The DUF5017 domain-containing protein from Flavobacteriaceae offers a binder one face of a β-sheet and the loops that border it. Aromatic and greasy side chains lie open on the strands, with charged and polar groups scattered among them. The binder is an 83-residue minibinder built from three helices, and the second and third do most of the covering. Every structure and every verdict below is a computer's prediction; nothing here has been tested in an assay.

Target sequence: MKKFYLILAVGSLMFGACQKEELPEDSSVIIEGVSESVQESTEQAGEEEEGPAEYFKAKINGDLFEVEDPQLIKGTVYPSRNTGVINFDFSADGVDTSGEENVNMGFLFKVCFYDGPNTYYTGTTETVSWAMYWTDYGFWENHYAYGNEPGIVIVTNATDTFVEGTFEFEAYSSDTETTIEVEGEFGIRLESEEDYNS

Starting binder sequence: DELIKKLIEEFEKFLEKFREKIEELRDEFPDAGSVIEMFERYEESLLEFMEESDDPVKILEFIDNLLSKMKFIIEQLEERLKR

Predicted complex (target, then binder):
Amino acid sequence: MKKFYLILAVGSLMFGACQKEELPEDSSVIIEGVSESVQESTEQAGEEEEGPAEYFKAKINGDLFEVEDPQLIKGTVYPSRNTGVINFDFSADGVDTSGEENVNMGFLFKVCFYDGPNTYYTGTTETVSWAMYWTDYGFWENHYAYGNEPGIVIVTNATDTFVEGTFEFEAYSSDTETTIEVEGEFGIRLESEEDYNS
Amino acid sequence: DELIKKLIEEFEKFLEKFREKIEELRDEFPDAGSVIEMFERYEESLLEFMEESDDPVKILEFIDNLLSKMKFIIEQLEERLKR
């Protein structure tokens, strides 16, 4: 709480320049927009028949997770709106059914300064890339402030439409005060080829 | 430079709006304290990153990444409330 006060105090010199209501009172509108759009995905997907099959597999503290529905795997390569830096964002969602209640879960990655097949590091002061695991119970992030080693995403194969690789990261959740070890592999069909064309 | 200032203002405006929203939903939102702590850590990490880096491109991407993470977290919390 007090830390927001410090940033507001410093940032007040810049506050007067903000004239556009980028985030108006309608946070609920954002919610509605997110929940709407199976149709929008369908139109963007266009002709999905041409790519290799998508896959996403992980071990979370040694426990296996595999996405069964490829539609829950998403990936996009795009230039950042503000800088033109090429980003590769990818995610996978799932449900853990091993307990008495189902638990929603998923993974979210952003690889900044993406340059095709290469090794990328997350969670350091030198990189802006990041990796996250989430469930209904919390959010686990790979970040140096938690004492985590840098996370690693290795892209092993990439075309204009398909990216394959592996990942490995340690992540901490303050919600649960636990640390997890994650490793896995992916093969992801890219969305929206026009935005990232060669 | 001007773009960095603009993104920092957007970040601060987002935090203020989020804080107001969470206060409205505090009784109905079981994880409000934990989420506030997460976003405070993001604010701290931005200050730390800007002290460590003098690359304006990386700073812009870092701020944008924080905004994206916060938006995602809010969306997930709102999904939990629907259940």

On the target, W130, M132, W134 and F139 form the greasy part of the strands, with K110 and E141 as charged neighbors. Around them lie the loop residues R81 to T83, T125 to V128, Y144 to Y146, and S174 with D175. In the starting design, the binder's helix 3 runs F72, I73 and Q76 along the greasy strands, while R80 hydrogen-bonds to the backbone of T135 and D136. Helix 2 brings M38 to F139, Y42 to E141 and F49 to T125 and V128. Helix 1 adds L3 against N82. This design is the incumbent to begin with.

The first step makes two replacements, E9K on helix 1 and E43R on helix 2. Relative to the incumbent, the pair is predicted to bind about the same, so the incumbent stays. Neither glutamate has a lasting contact with the target, and neither do the new lysine and arginine. Reversing charge here probably matters little because both positions sit away from the interface.

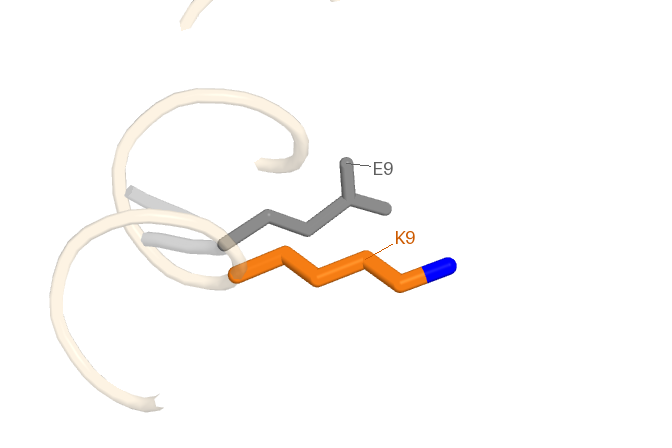
E9K in close-up, with the old side chain gray, the new one orange and the old binder laid onto the new pose; no target residue is close enough to be drawn. The close-ups each come from a single predicted structure, whose polar contacts are dashed; the description keeps to bonds found in a majority of the models.

The next step returns to the same positions with E9Q and E43D. Within the binder, this change is not predicted to alter affinity for the target, and the incumbent stays. Q9 and D43 are as remote from the target as the glutamates they replace, which fits the result.

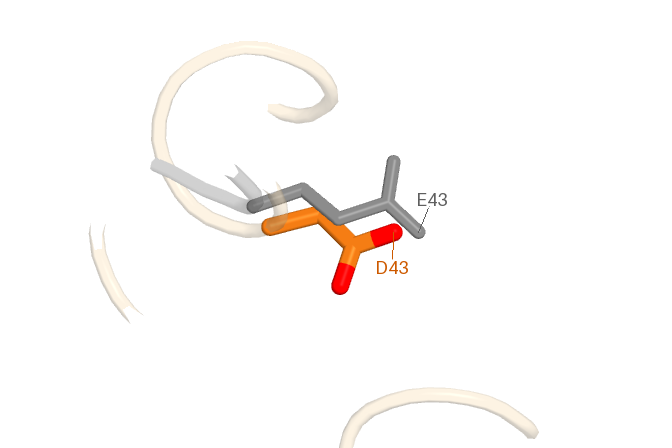
E43D in close-up, with the old binder laid onto the new pose; no target residue is close enough to be drawn.

Now come R19L on helix 1 and F62W on helix 3. This variant is predicted to bind the target just like the incumbent, which is kept. Position 19 touches nothing before or after. F62 rests on V128, and the larger W62 also reaches T124 and T125, but E52 loses its own contact with T125. The gain and the loss may roughly cancel.

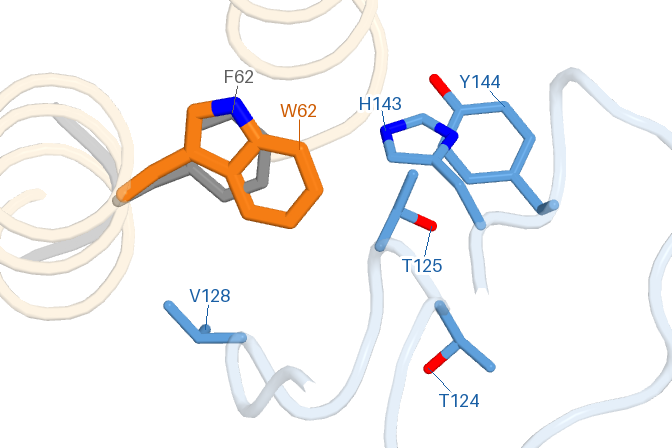
F62W in close-up with target residues T124, T125, V128, H143 and Y144, the old binder laid onto the new pose.

The next step combines F14M on helix 1 with M38K on helix 2. The variant's predicted affinity rises above the incumbent's, and it becomes the new incumbent. Position 14 has no lasting target contact in either form. M38 lies against F139; K38 keeps that contact and adds a hydrogen bond to S174 and a salt bridge with D175. A positive charge plausibly suits this acidic edge, though the two replacements were not separated.

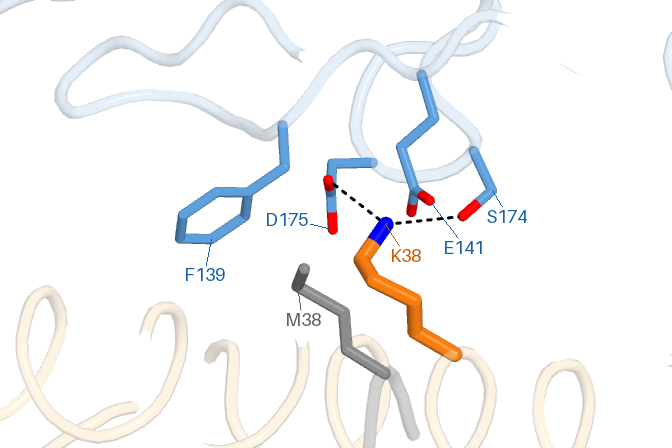
M38K in close-up with target residues F139, E141, S174 and D175.

K13Y on helix 1 and F49N on helix 2 follow. The predicted binding outlook is neutral, and the incumbent stays. Position 13 is clear of the target. F49 gives up its contacts with T125 and V128, and N49 instead hydrogen-bonds to the backbone of T125. Elsewhere E10 forms a salt bridge with R81 and L77 meets F139, which may make up for the lost ring.

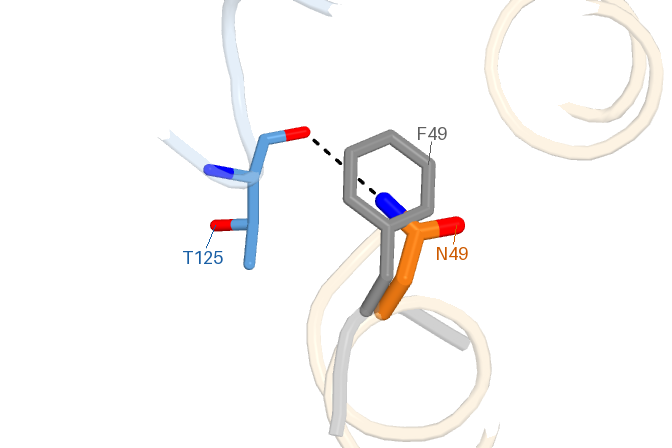
F49N in close-up with target residue T125, the old binder laid onto the new pose.

K69L, on helix 3, is tried alone. Relative to the incumbent, it is predicted to bind better, and it takes over as incumbent. K69 lies along W130 and forms a salt bridge with E141; L69 keeps W130 and adds H143. K38 now pairs with E141, E10 pairs with R81, and R41 settles against A145. A nonpolar side chain probably suits the tryptophan better, with K38 still there to answer E141.

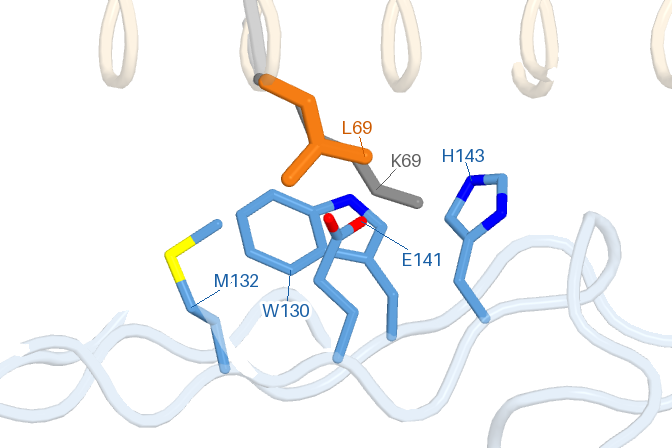
K69L in close-up with target residues W130, M132, E141 and H143.

E48Q, on helix 2, is also a single replacement. It is not predicted to alter the binder's affinity for the target, so the incumbent stays. E48 only grazes Y144, whereas Q48 lies against it and hydrogen-bonds to it through its own backbone. R41 meanwhile loses A145. Glutamine is close to glutamate in size, so a small effect is unsurprising.

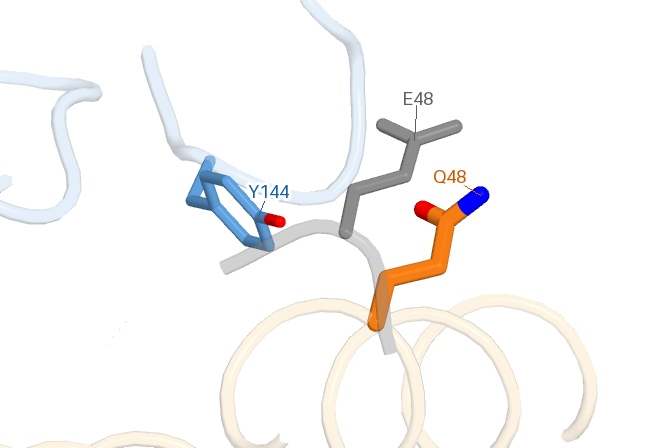
E48Q in close-up with target residue Y144.

Helix 3 is next, with N65R. This variant is predicted to bind the target far more loosely, and the incumbent stays. N65 nestles against K110 and W130 and hydrogen-bonds to the backbone of V128; R65 keeps only W130. On helix 2, R41 and S45 both lose A145. The likely problem is a bulky positive side chain placed beside K110, which is positive too.

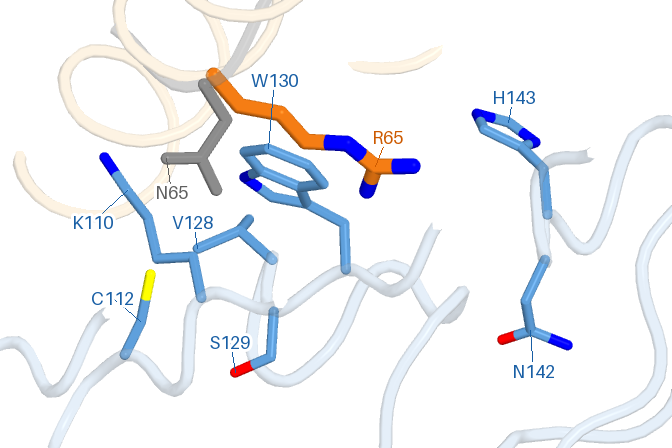
N65R in close-up with target residues K110, V128, W130 and H143 among those drawn.

The following step pairs E43I with F49H, both on helix 2. The variant's predicted affinity sinks far below the incumbent's, which is retained. Position 43 still touches nothing. F49 sits against V128 and Y144, while H49 merely brushes T125, and contacts made by E10, R41 and V57 disappear as well. Losing the greasy ring may contribute, but F49N came out level in an earlier background, so polarity alone is not a full explanation.

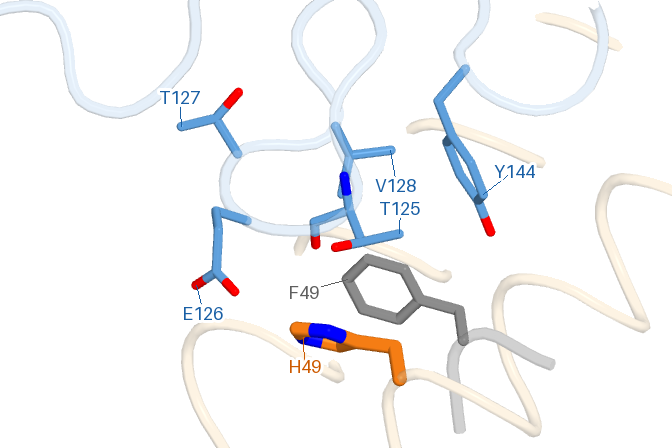
F49H in close-up with target residues T125, E126, T127, V128 and Y144.

F62Y and R80K, both on helix 3, come next. The predicted binding outlook is neutral, and the incumbent stays. Y62 keeps all the neighbors of F62, namely V128, H143 and Y144. R80 hydrogen-bonds to the backbone of T135 and D136, and K80 holds only D136. K58 gains V128. Each replacement preserves the broad character of its side chain, aromatic or positive, which probably explains the small effect.

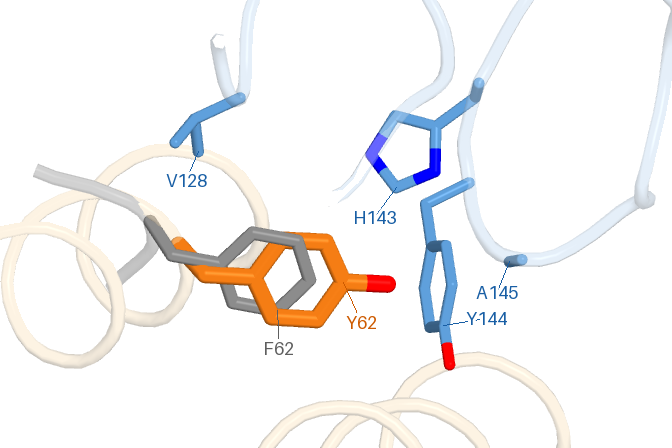
F62Y in close-up with target residues V128, H143, Y144 and A145.

Helix 3 then receives K71I and I73M. Relative to the incumbent, the pair is expected to bind about the same, and the incumbent is kept. Position 71 is free of the target in both forms. I73 touches M132 and F139, M73 only F139, and K38 loses its salt bridge with E141. Methionine is still greasy, which may be enough against F139.

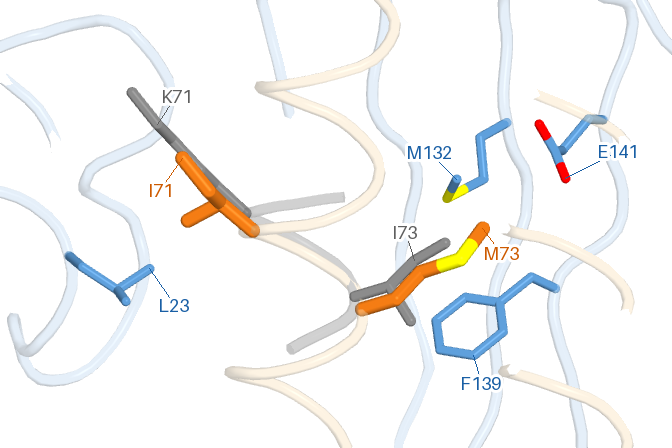
I73M and K71I in close-up with target residues L23, M132, F139 and E141, the old binder laid onto the new pose.

D64T, again on helix 3, stands alone. The change is not predicted to alter the binder's affinity for the target, and the incumbent stays. D64 forms a salt bridge with R81 and a hydrogen bond to N82; T64 just skims N82, and E10 lets go of R81 too. On contacts alone one would expect a cost, so they do not explain this result.

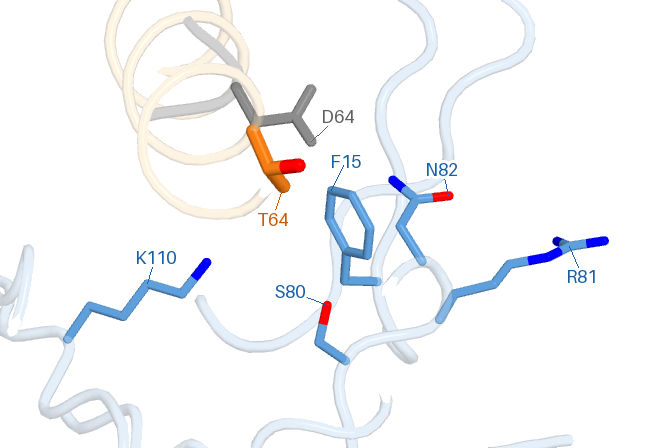
D64T in close-up with target residues F15, S80, R81, N82 and K110.

Helix 2 takes Y42R and F49V together. The variant is predicted to bind the target far more loosely, leaving the incumbent in place. Y42 lies against E141 and hydrogen-bonds to it, while R42 forms a salt bridge with it. F49 trades V128 and Y144 for T125 as V49. S34 and S45 gain contacts, but E10 loses R81, K38 loses E141 and R41 loses its hydrogen bond to the backbone of A145. Perhaps R42 competes with K38 for the same acid; the share owed to each replacement is unknown.

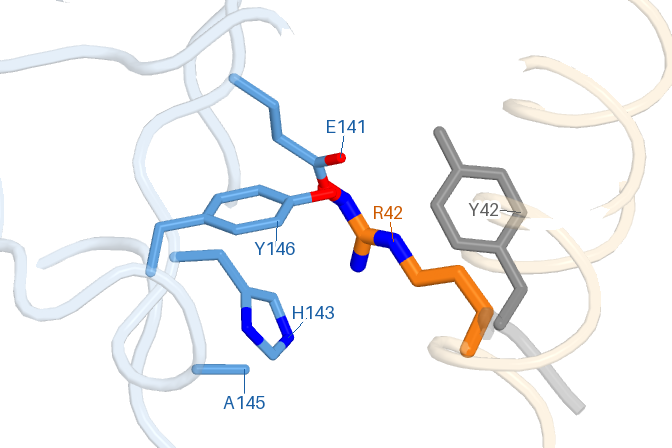
Y42R in close-up with target residues E141, H143, A145 and Y146.

K58L and S68E, both on helix 3, are made together. The variant's predicted affinity rises above the incumbent's, and it becomes the incumbent. K58 sits on F113 and hydrogen-bonds to the backbone of E126; L58 lies against both residues. S68 scarcely meets K110, whereas E68 forms a salt bridge with it, despite having the negative D89 nearby. Opposite charge at K110 is a plausible benefit, but the pair was never split.

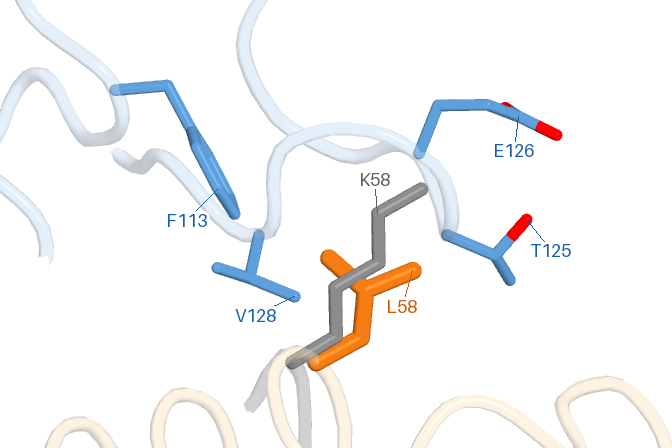
K58L in close-up with target residues F113, T125, E126 and V128.

Another step joins E10A on helix 1 to K38R on helix 2. The predicted binding outlook is negative, and the incumbent stays. E10 loses its salt bridge with R81. R38 keeps E141, D175 and S174 but exchanges its contact along F139 for a hydrogen bond to that residue's backbone. L7 gains the target's I30, and D64 no longer lies against R81. The E10 bridge also vanished with D64T at no predicted cost, so the contacts leave the cause open.

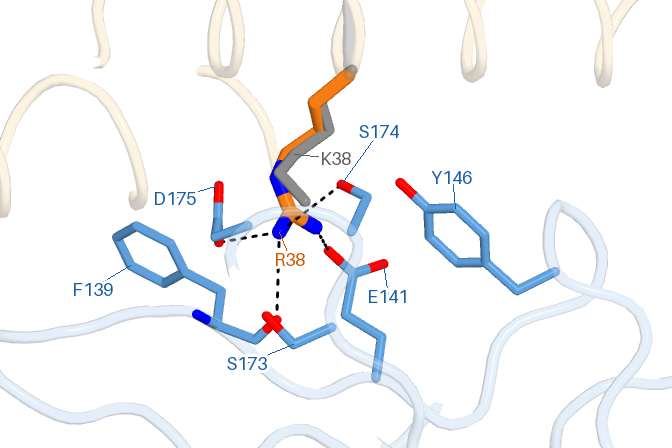
K38R in close-up with target residues F139, E141, S174 and D175 among those drawn, the old binder laid onto the new pose.

V35S and E52L, on helix 2, are tested as a pair. Relative to the incumbent, they are predicted to bind worse, and the incumbent stays. Position 35 just grazes D175 either way. E52 lies against Y144 and hydrogen-bonds to it, while L52 hardly meets it, though F72 gains F139. Leucine's side chain cannot form that hydrogen bond, which is a plausible reason.

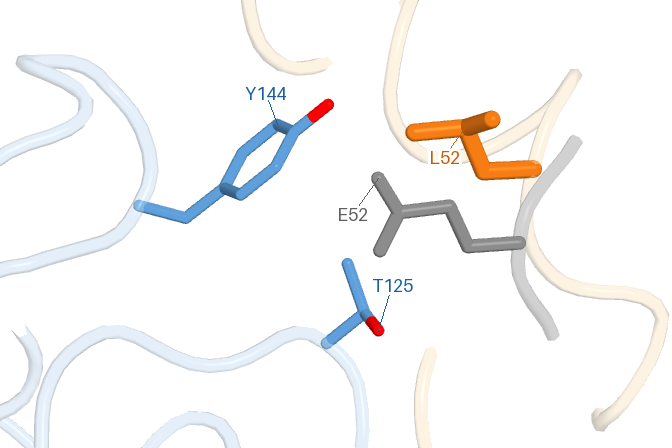
E52L in close-up with target residues T125 and Y144.

The best design overall is therefore the incumbent that emerged from K58L with S68E. It also carries F14M, M38K and K69L, and its affinity is predicted to be far above that of the starting design.

Final binder sequence: DELIKKLIEEFEKMLEKFREKIEELRDEFPDAGSVIEKFERYEESLLEFMEESDDPVLILEFIDNLLELMKFIIEQLEERLKR

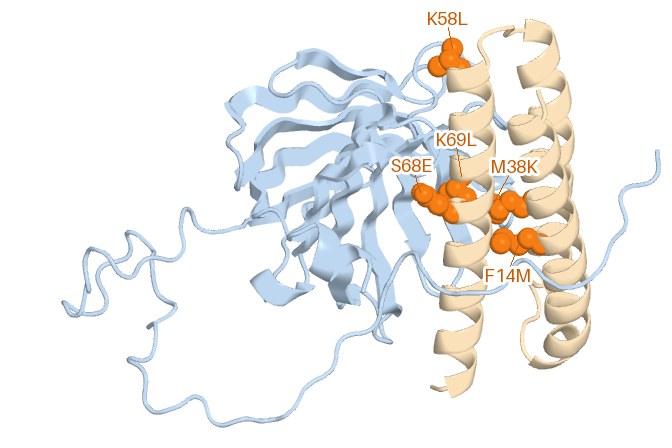
The whole final complex, with the target pale blue, the binder pale orange and the side chains that differ from the start shown as orange spheres.

What this target wants, as far as the predictions go, is a greasy helix 3 with charges placed at its margins. Position 69 favors leucine against W130 and H143, the clearest predicted gain because it was tested alone. F72 and I73 cover the neighboring strand residues, and methionine also serves at 73. Position 62 accepts phenylalanine, tyrosine or tryptophan near V128. Position 65 should stay a small, polar asparagine; a large positive side chain beside K110 is the clearest thing to avoid. Leucine at 58 and glutamate at 68 are favored as a pair, the glutamate answering K110.

On helix 2, lysine at 38 suits F139, E141, S174 and D175, although its predicted gain arrived with F14M and arginine's poorer showing came with E10A. Tyrosine at 42 and glutamate at 52 look worth keeping for E141 and Y144, again on evidence from paired replacements. Phenylalanine at 49 is the safer choice: histidine and valine appeared in pairs predicted to be much weaker, yet asparagine was tolerated in one. Position 48 takes glutamate or glutamine. The R81 contacts from E10 and D64 seem less decisive than they look, and position 9, away from the target, offers little to gain.